# Nanobody replacements against an acetolactate synthase small subunit

The target is the acetolactate synthase small subunit from Candidatus Roizmanbacteria.

Target sequence: MGVGTESVFKNKFMKKIHTITVISENKPGVLYRIADLFLRRKINVEELHVGKTKNPNISLFTIKIEDHEDVIGKVVKQINKIIEVYEVKYE

Starting nanobody, numbered sequentially along the chain: QVQLQESGGGLVQAGGSLRLSCAASERIYNLKRMGWFRQAPGREREFLAQISIILGSTYYAESVKDRTTISRDNAKNTVYLEMNNLNADDTGIYFCAAGDFSRRRPSGEYDYWGQGTQVTVSS

In silico complex, binder last:
Amino acid sequence: MGVGTESVFKNKFMKKIHTITVISENKPGVLYRIADLFLRRKINVEELHVGKTKNPNISLFTIKIEDHEDVIGKVVKQINKIIEVYEVKYE
Amino acid sequence: QVQLQESGGGLVQAGGSLRLSCAASERIYNLKRMGWFRQAPGREREFLAQISIILGSTYYAESVKDRTTISRDNAKNTVYLEMNNLNADDTGIYFCAAGDFSRRRPSGEYDYWGQGTQVTVSS
Repeated sequence: MGVGTESVFKNKFMKKIHTITVISENKPGVLYRIADLFLRRKINVEELHVGKTKNPNISLFTIKIEDHEDVIGKVVKQINKIIEVYEVKYE
Repeated sequence: QVQLQESGGGLVQAGGSLRLSCAASERIYNLKRMGWFRQAPGREREFLAQISIILGSTYYAESVKDRTTISRDNAKNTVYLEMNNLNADDTGIYFCAAGDFSRRRPSGEYDYWGQGTQVTVSS
């Protein structure tokens, strides 16, 4: 009983909401590849928005995740390796 | 096919500021990045600042980061460079550059260059 409570409390203090922003080619399969990264890491996506930019060949993803910053950093590096991705940042 | 035109150069007093503009011939949201470089006589071209157009991320050379700001105005198709506390070492030709999305991953690559604008810092 107390062990589970301490673990949840500890995780709450260490985790923050991060926003990951991705620009990519506007092509099928990019969303799947990004989502697969989160699934493999067992990360729940709290919010996701994707659409074309004013440049119709470019997609913009806005992804909100609650987790530790080091986990977010690793995910961002993986997203940046996707061939269709031009740029990733998080805050 | 993108044309870049720098403006705002000229003679500036030491300790003063420069404000340069770079107007693009097309909408800058069609570009991946824009940046500023400079070249003093007898020296190699030096990177100063870069902005990623869609995400707004900025990058600065360490030598100038404390006194330099790059910004964009998408409505005017223009990128700006502001640099404060100028000294004689800041004299040179300042170039605007842009990279498009035809290059997926190369950092530091620019496809289009302006003709440059002279900045001269006097005491």

All structures and binding outcomes here are computed predictions rather than laboratory measurements.

## Trial 1: K32H

Binder K32, in CDR1, rests against target Y86. Is the K32H variant predicted to be the better binder?

Result: Yes, predicted far better. H32 keeps that contact and adds a hydrogen bond to target E87, while binder R103 gains a salt bridge with target E25. A compact, hydrogen-bonding ring probably suits the adjoining aromatic and acidic side chains. K32H joins the parent sequence, on which subsequent replacements are made.

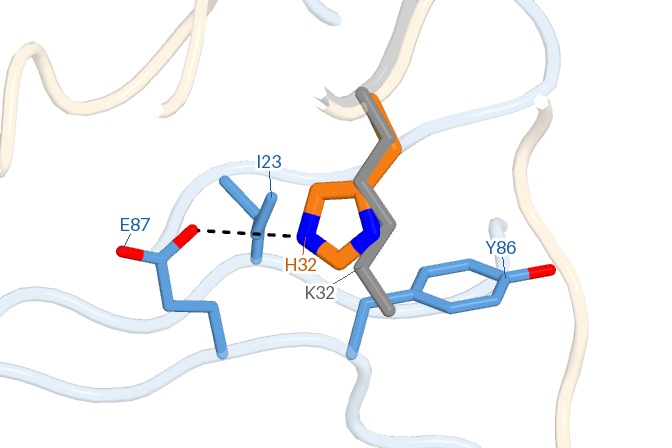
K32H with target I23, Y86 and E87, showing the old side chain in gray, the new in orange and target residues in blue. The close-ups each come from a single predicted structure, whose polar contacts are dashed; the description keeps to bonds found in a majority of the models.

## Trial 2: Y59L

Binder Y59, in CDR2, only grazes target E87. Does Y59L strengthen predicted binding?

Result: No, predicted binding stays roughly where it was, and the parent sequence keeps Y59. Leucine makes no lasting target contact, suggesting that this position contributes little.

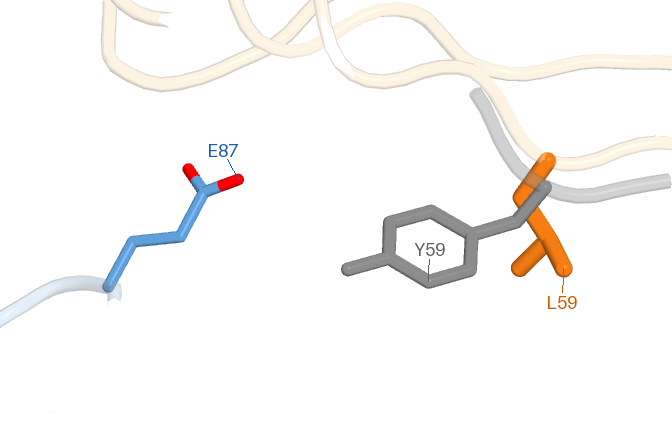
Y59L beside target E87.

## Trial 3: S52Y

Binder S52, in CDR2, hydrogen-bonds to target E87. Does S52Y leave predicted binding better or worse than the parent sequence's?

Result: Worse, so S52 stays. Tyrosine lies against E87 without the hydrogen bond, and binder H32 loses its own bond to that glutamate. The bulky ring probably disturbs the polar groups around the carboxylate.

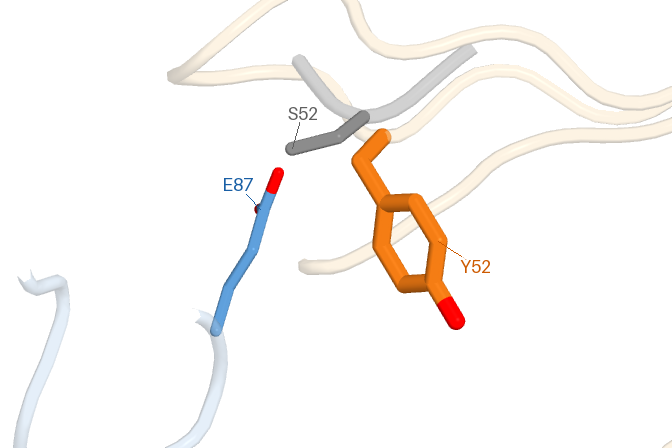
S52Y beside target E87.

## Trial 4: L55F

Binder L55, in CDR2, touches target T21, I23, E87 and K89, with a backbone hydrogen bond to K89. Is L55F predicted to bind better?

Result: No, predicted far worse, and L55 stays. Phenylalanine also reaches target V22, but the backbone bond disappears, as does a hydrogen bond from binder S57 to target E87. Extra bulk may push CDR2 out of alignment.

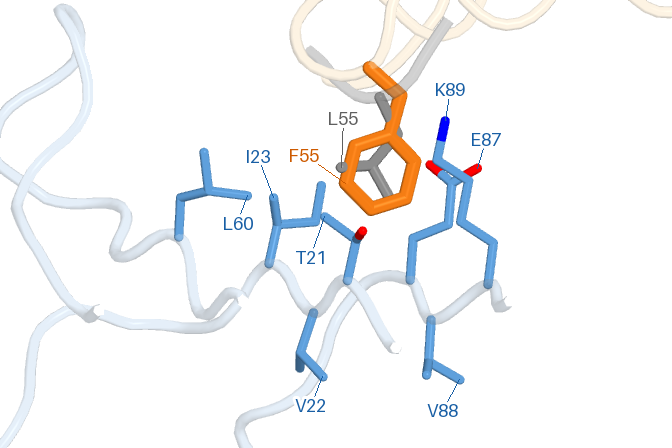
L55F among target T21, V22, I23, L60, E87, V88 and K89.

## Trial 5: I54F

Binder I54, in CDR2, sits against target I23, T53 and I58. Does I54F strengthen the modelled hold on the target?

Result: Yes, predicted binding strengthens, and I54F joins K32H in the parent sequence. The ring touches target I23 and T53 but not I58. Binder R27 and Y29 gain hydrogen bonds to target K54 and N55, respectively, and binder L55 reaches target V88, although binder R103 loses its salt bridge. A larger nonpolar group may seat the neighbouring loops better.

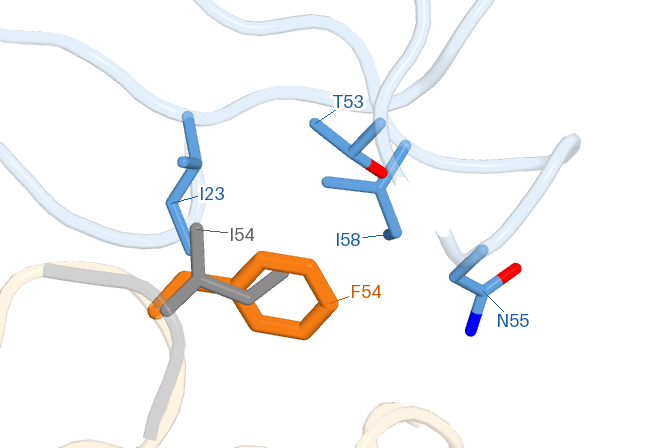
I54F with target I23, T53, N55 and I58.

## Trial 6: Y29Q

Binder Y29, in CDR1, lies against target K54 and makes a backbone hydrogen bond to target N55. Is Y29Q expected to bind better or worse than the parent sequence?

Result: Far worse, so Y29 stays. The variant cannot be placed reliably on the target, leaving no contacts to explain the loss.

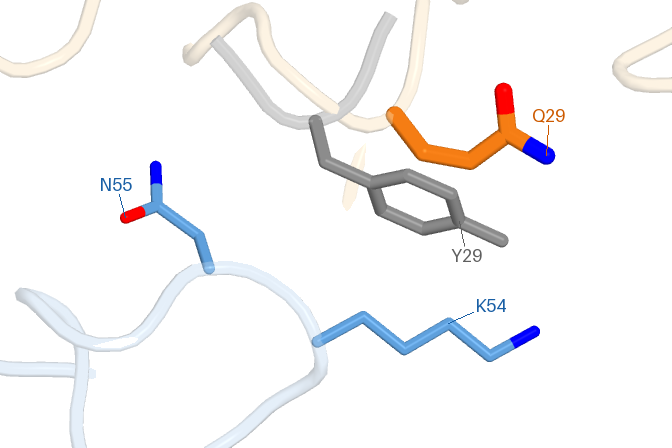
Y29Q with target K54 and N55.

## Trial 7: Y29F

Y29F removes the hydroxyl from the binder tyrosine that meets target K54 and N55. Is this variant predicted to be the better binder?

Result: No, predicted far worse, and it is dropped. The binder shifts, F29 has no stable target contact, and the salt bridge from binder R104 to target E25 disappears. A ring alone seems insufficient, though the contacts reveal no specific role for the hydroxyl.

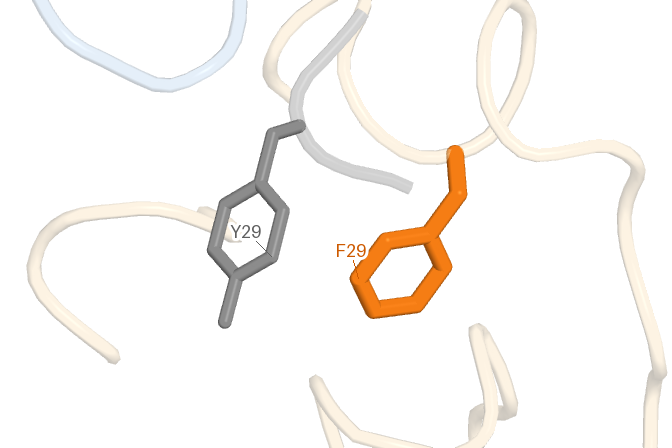
Y29F, with the parent binder overlaid on the variant's pose.

## Trial 8: F101L

Binder F101, in CDR3, contacts target I23, I58 and Y86. Does F101L strengthen predicted binding?

Result: No, predicted binding gets much weaker, so F101 stays. Leucine retains target I58 and Y86 but misses I23, and binder H32 loses its contacts with target Y86 and E87. The broad ring is probably needed to span this hydrophobic patch.

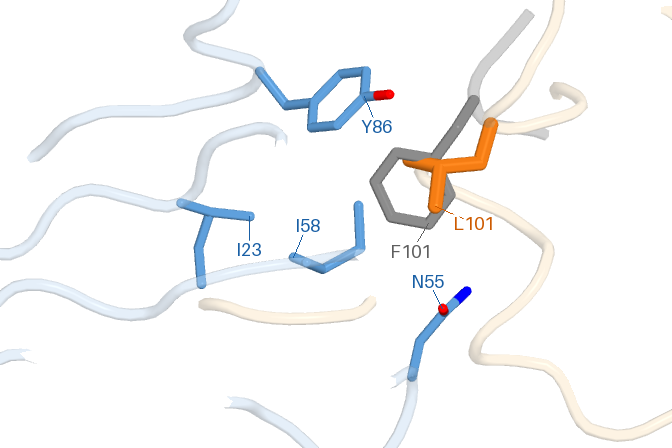
F101L with target I23, N55, I58 and Y86.

## Trial 9: L55H

Binder L55 nestles among target T21, I23, E87, V88 and K89. Does L55H leave predicted binding better or worse?

Result: Far worse, and leucine remains. No dependable binding arrangement emerges, so the contacts offer no explanation. A polar ring may be poorly suited to this partly nonpolar surface.

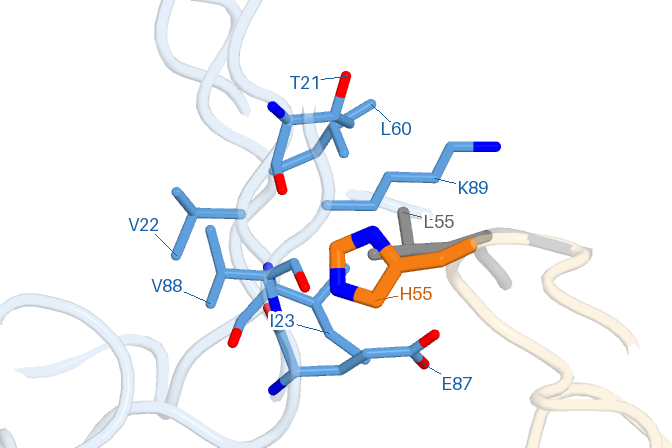
L55H overlaid on the parent's pose, with target T21, V22, I23, L60, E87, V88 and K89.

## Trial 10: Y29S

Y29S puts a small polar side chain where the binder's tyrosine meets target K54 and N55. Is it predicted to bind better?

Result: No, predicted far worse, so the parent sequence stands. Serine makes no persistent target contact, binder R27 and H32 lose hydrogen bonds, and binder R104 loses its salt bridge. A hydroxyl without tyrosine's ring and reach appears insufficient too.

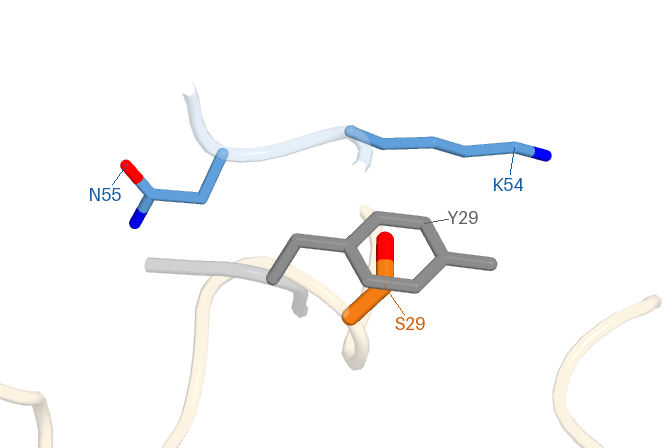
Y29S with target K54 and N55.

## Trial 11: S57W

Binder S57, in CDR2, hydrogen-bonds to target E87. Does S57W strengthen the modelled hold on the target?

Result: No, predicted binding weakens greatly, and S57 stays. Tryptophan gives up that bond and leans on target K89, which loses its backbone bond with binder L55. Binder Y59 gains hydrogen bonds to target E87 and K89, but these apparently cannot replace the small serine's arrangement.

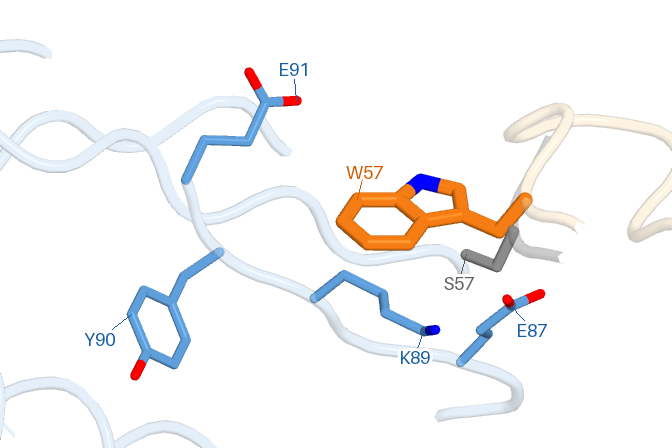
S57W with target E87, K89, Y90 and E91.

## Trial 12: L55I

Binder L55 contacts target T21, I23 and E87 through K89, and L55I moves its branch point nearer the backbone. Is predicted binding better or worse than the parent sequence's?

Result: Worse, so leucine is kept. Isoleucine preserves most contacts but loses target V88 and the backbone bond to target K89. Since phenylalanine and histidine cost more, leucine's size, nonpolar character and shape all seem to matter.

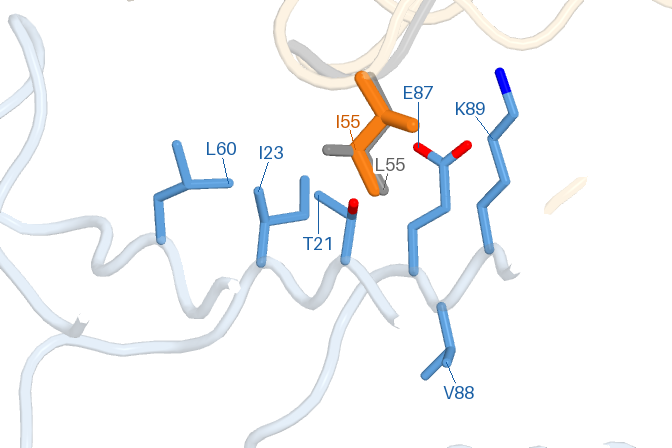
L55I among target T21, I23, L60, E87, V88 and K89.

## Trial 13: F54H

Binder F54 rests on target I23 and T53. Is the F54H variant predicted to be the better binder?

Result: No, predicted far worse, and F54 stays. Histidine touches the same residues, but binder L55 loses target V88, and binder R104 loses its links to target E25 and I83. A polar ring probably suits the hydrophobic I23 less well, though the local contacts do not explain so large a drop.

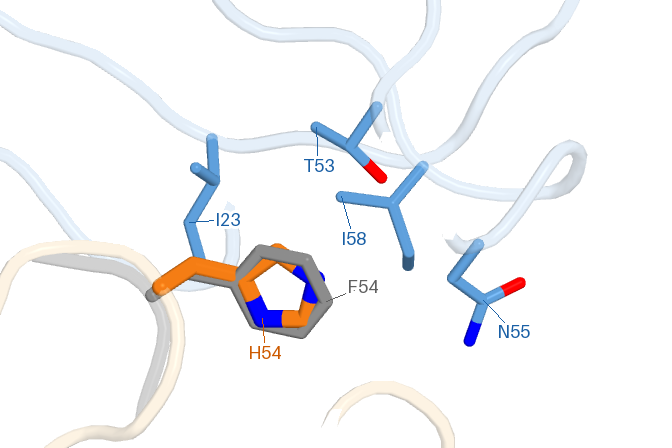
F54H with target I23, T53, N55 and I58.

## Trial 14: F54T

F54T exchanges the binder's ring on target I23 and T53 for a short, polar side chain. Does it strengthen predicted binding?

Result: No, predicted binding gets weaker, and the replacement is dropped. Threonine reaches only target I23, and the contacts gained with I54F disappear, although others form, including binder R103's salt bridge with target E25. Together, the variants here suggest a preference for nonpolar bulk.

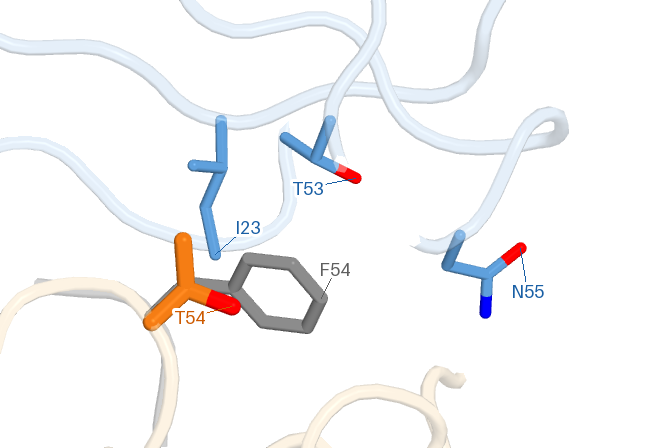
F54T with target I23, T53 and N55.

## Trial 15: S57F

S57F replaces the binder serine that hydrogen-bonds to target E87. Is the variant expected to bind better or worse than the parent sequence?

Result: Far worse, so serine remains. Phenylalanine touches target E87, V88 and K89 but cannot supply the hydrogen bond. As with tryptophan, added surface seems a poor trade for a polar partner to the carboxylate.

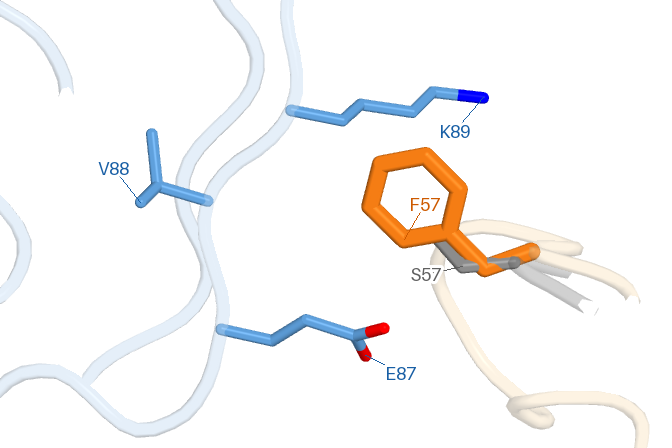
S57F with target E87, V88 and K89.

## Trial 16: Y29K

Y29K places a flexible, positive side chain where the binder's tyrosine meets target K54 and N55. Is it predicted to bind better?

Result: No, predicted far worse, and Y29 stays. The binder's placement is too uncertain to interpret. Repulsion from target K54 is possible, but neutral replacements also fare badly, so losing tyrosine is the likelier shared cause.

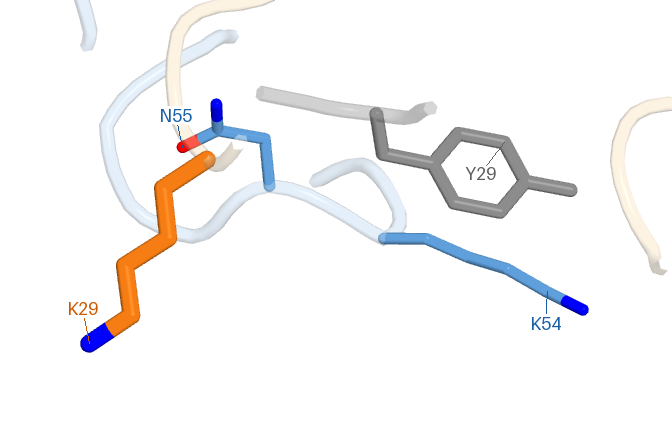
Y29K overlaid on the parent's pose, with target K54 and N55.

## What the predictions favor

The best design overall is K32H/I54F, predicted to bind far better than the start, with a confidently modelled interface.

Final sequence: QVQLQESGGGLVQAGGSLRLSCAASERIYNLHRMGWFRQAPGREREFLAQISIFLGSTYYAESVKDRTTISRDNAKNTVYLEMNNLNADDTGIYFCAAGDFSRRRPSGEYDYWGQGTQVTVSS

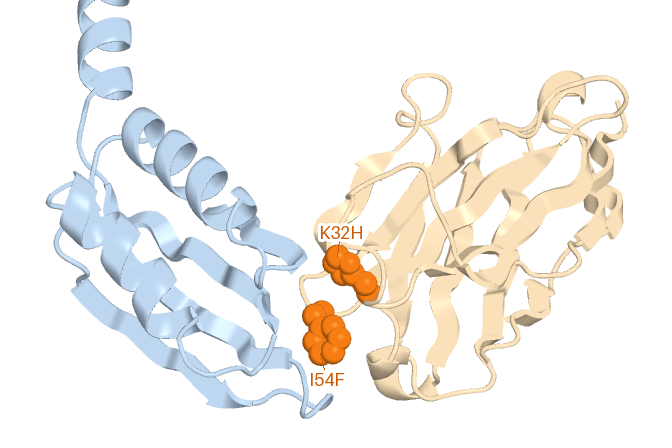
The final complex, with the target pale blue, the binder pale orange and the K32H/I54F side chains as orange spheres.

The predictions favor nonpolar side chains around target I23: phenylalanine at binder positions 54 and 101, and leucine at 55. Around target E87 they favor compact hydrogen-bonding partners, namely binder H32, S52 and S57. Against the target's K54–N55 loop, they prefer binder Y29 to every alternative tried. Binder R27 and R104 add polar contacts, though neither is tested by replacement.

The predictions argue against bulky aromatics at binder positions 52 and 57, polar residues at 54, rings or altered branching at 55, and leucine at 101. On this target, extra contact is not expected to help when it displaces the hydrogen bonds to E87.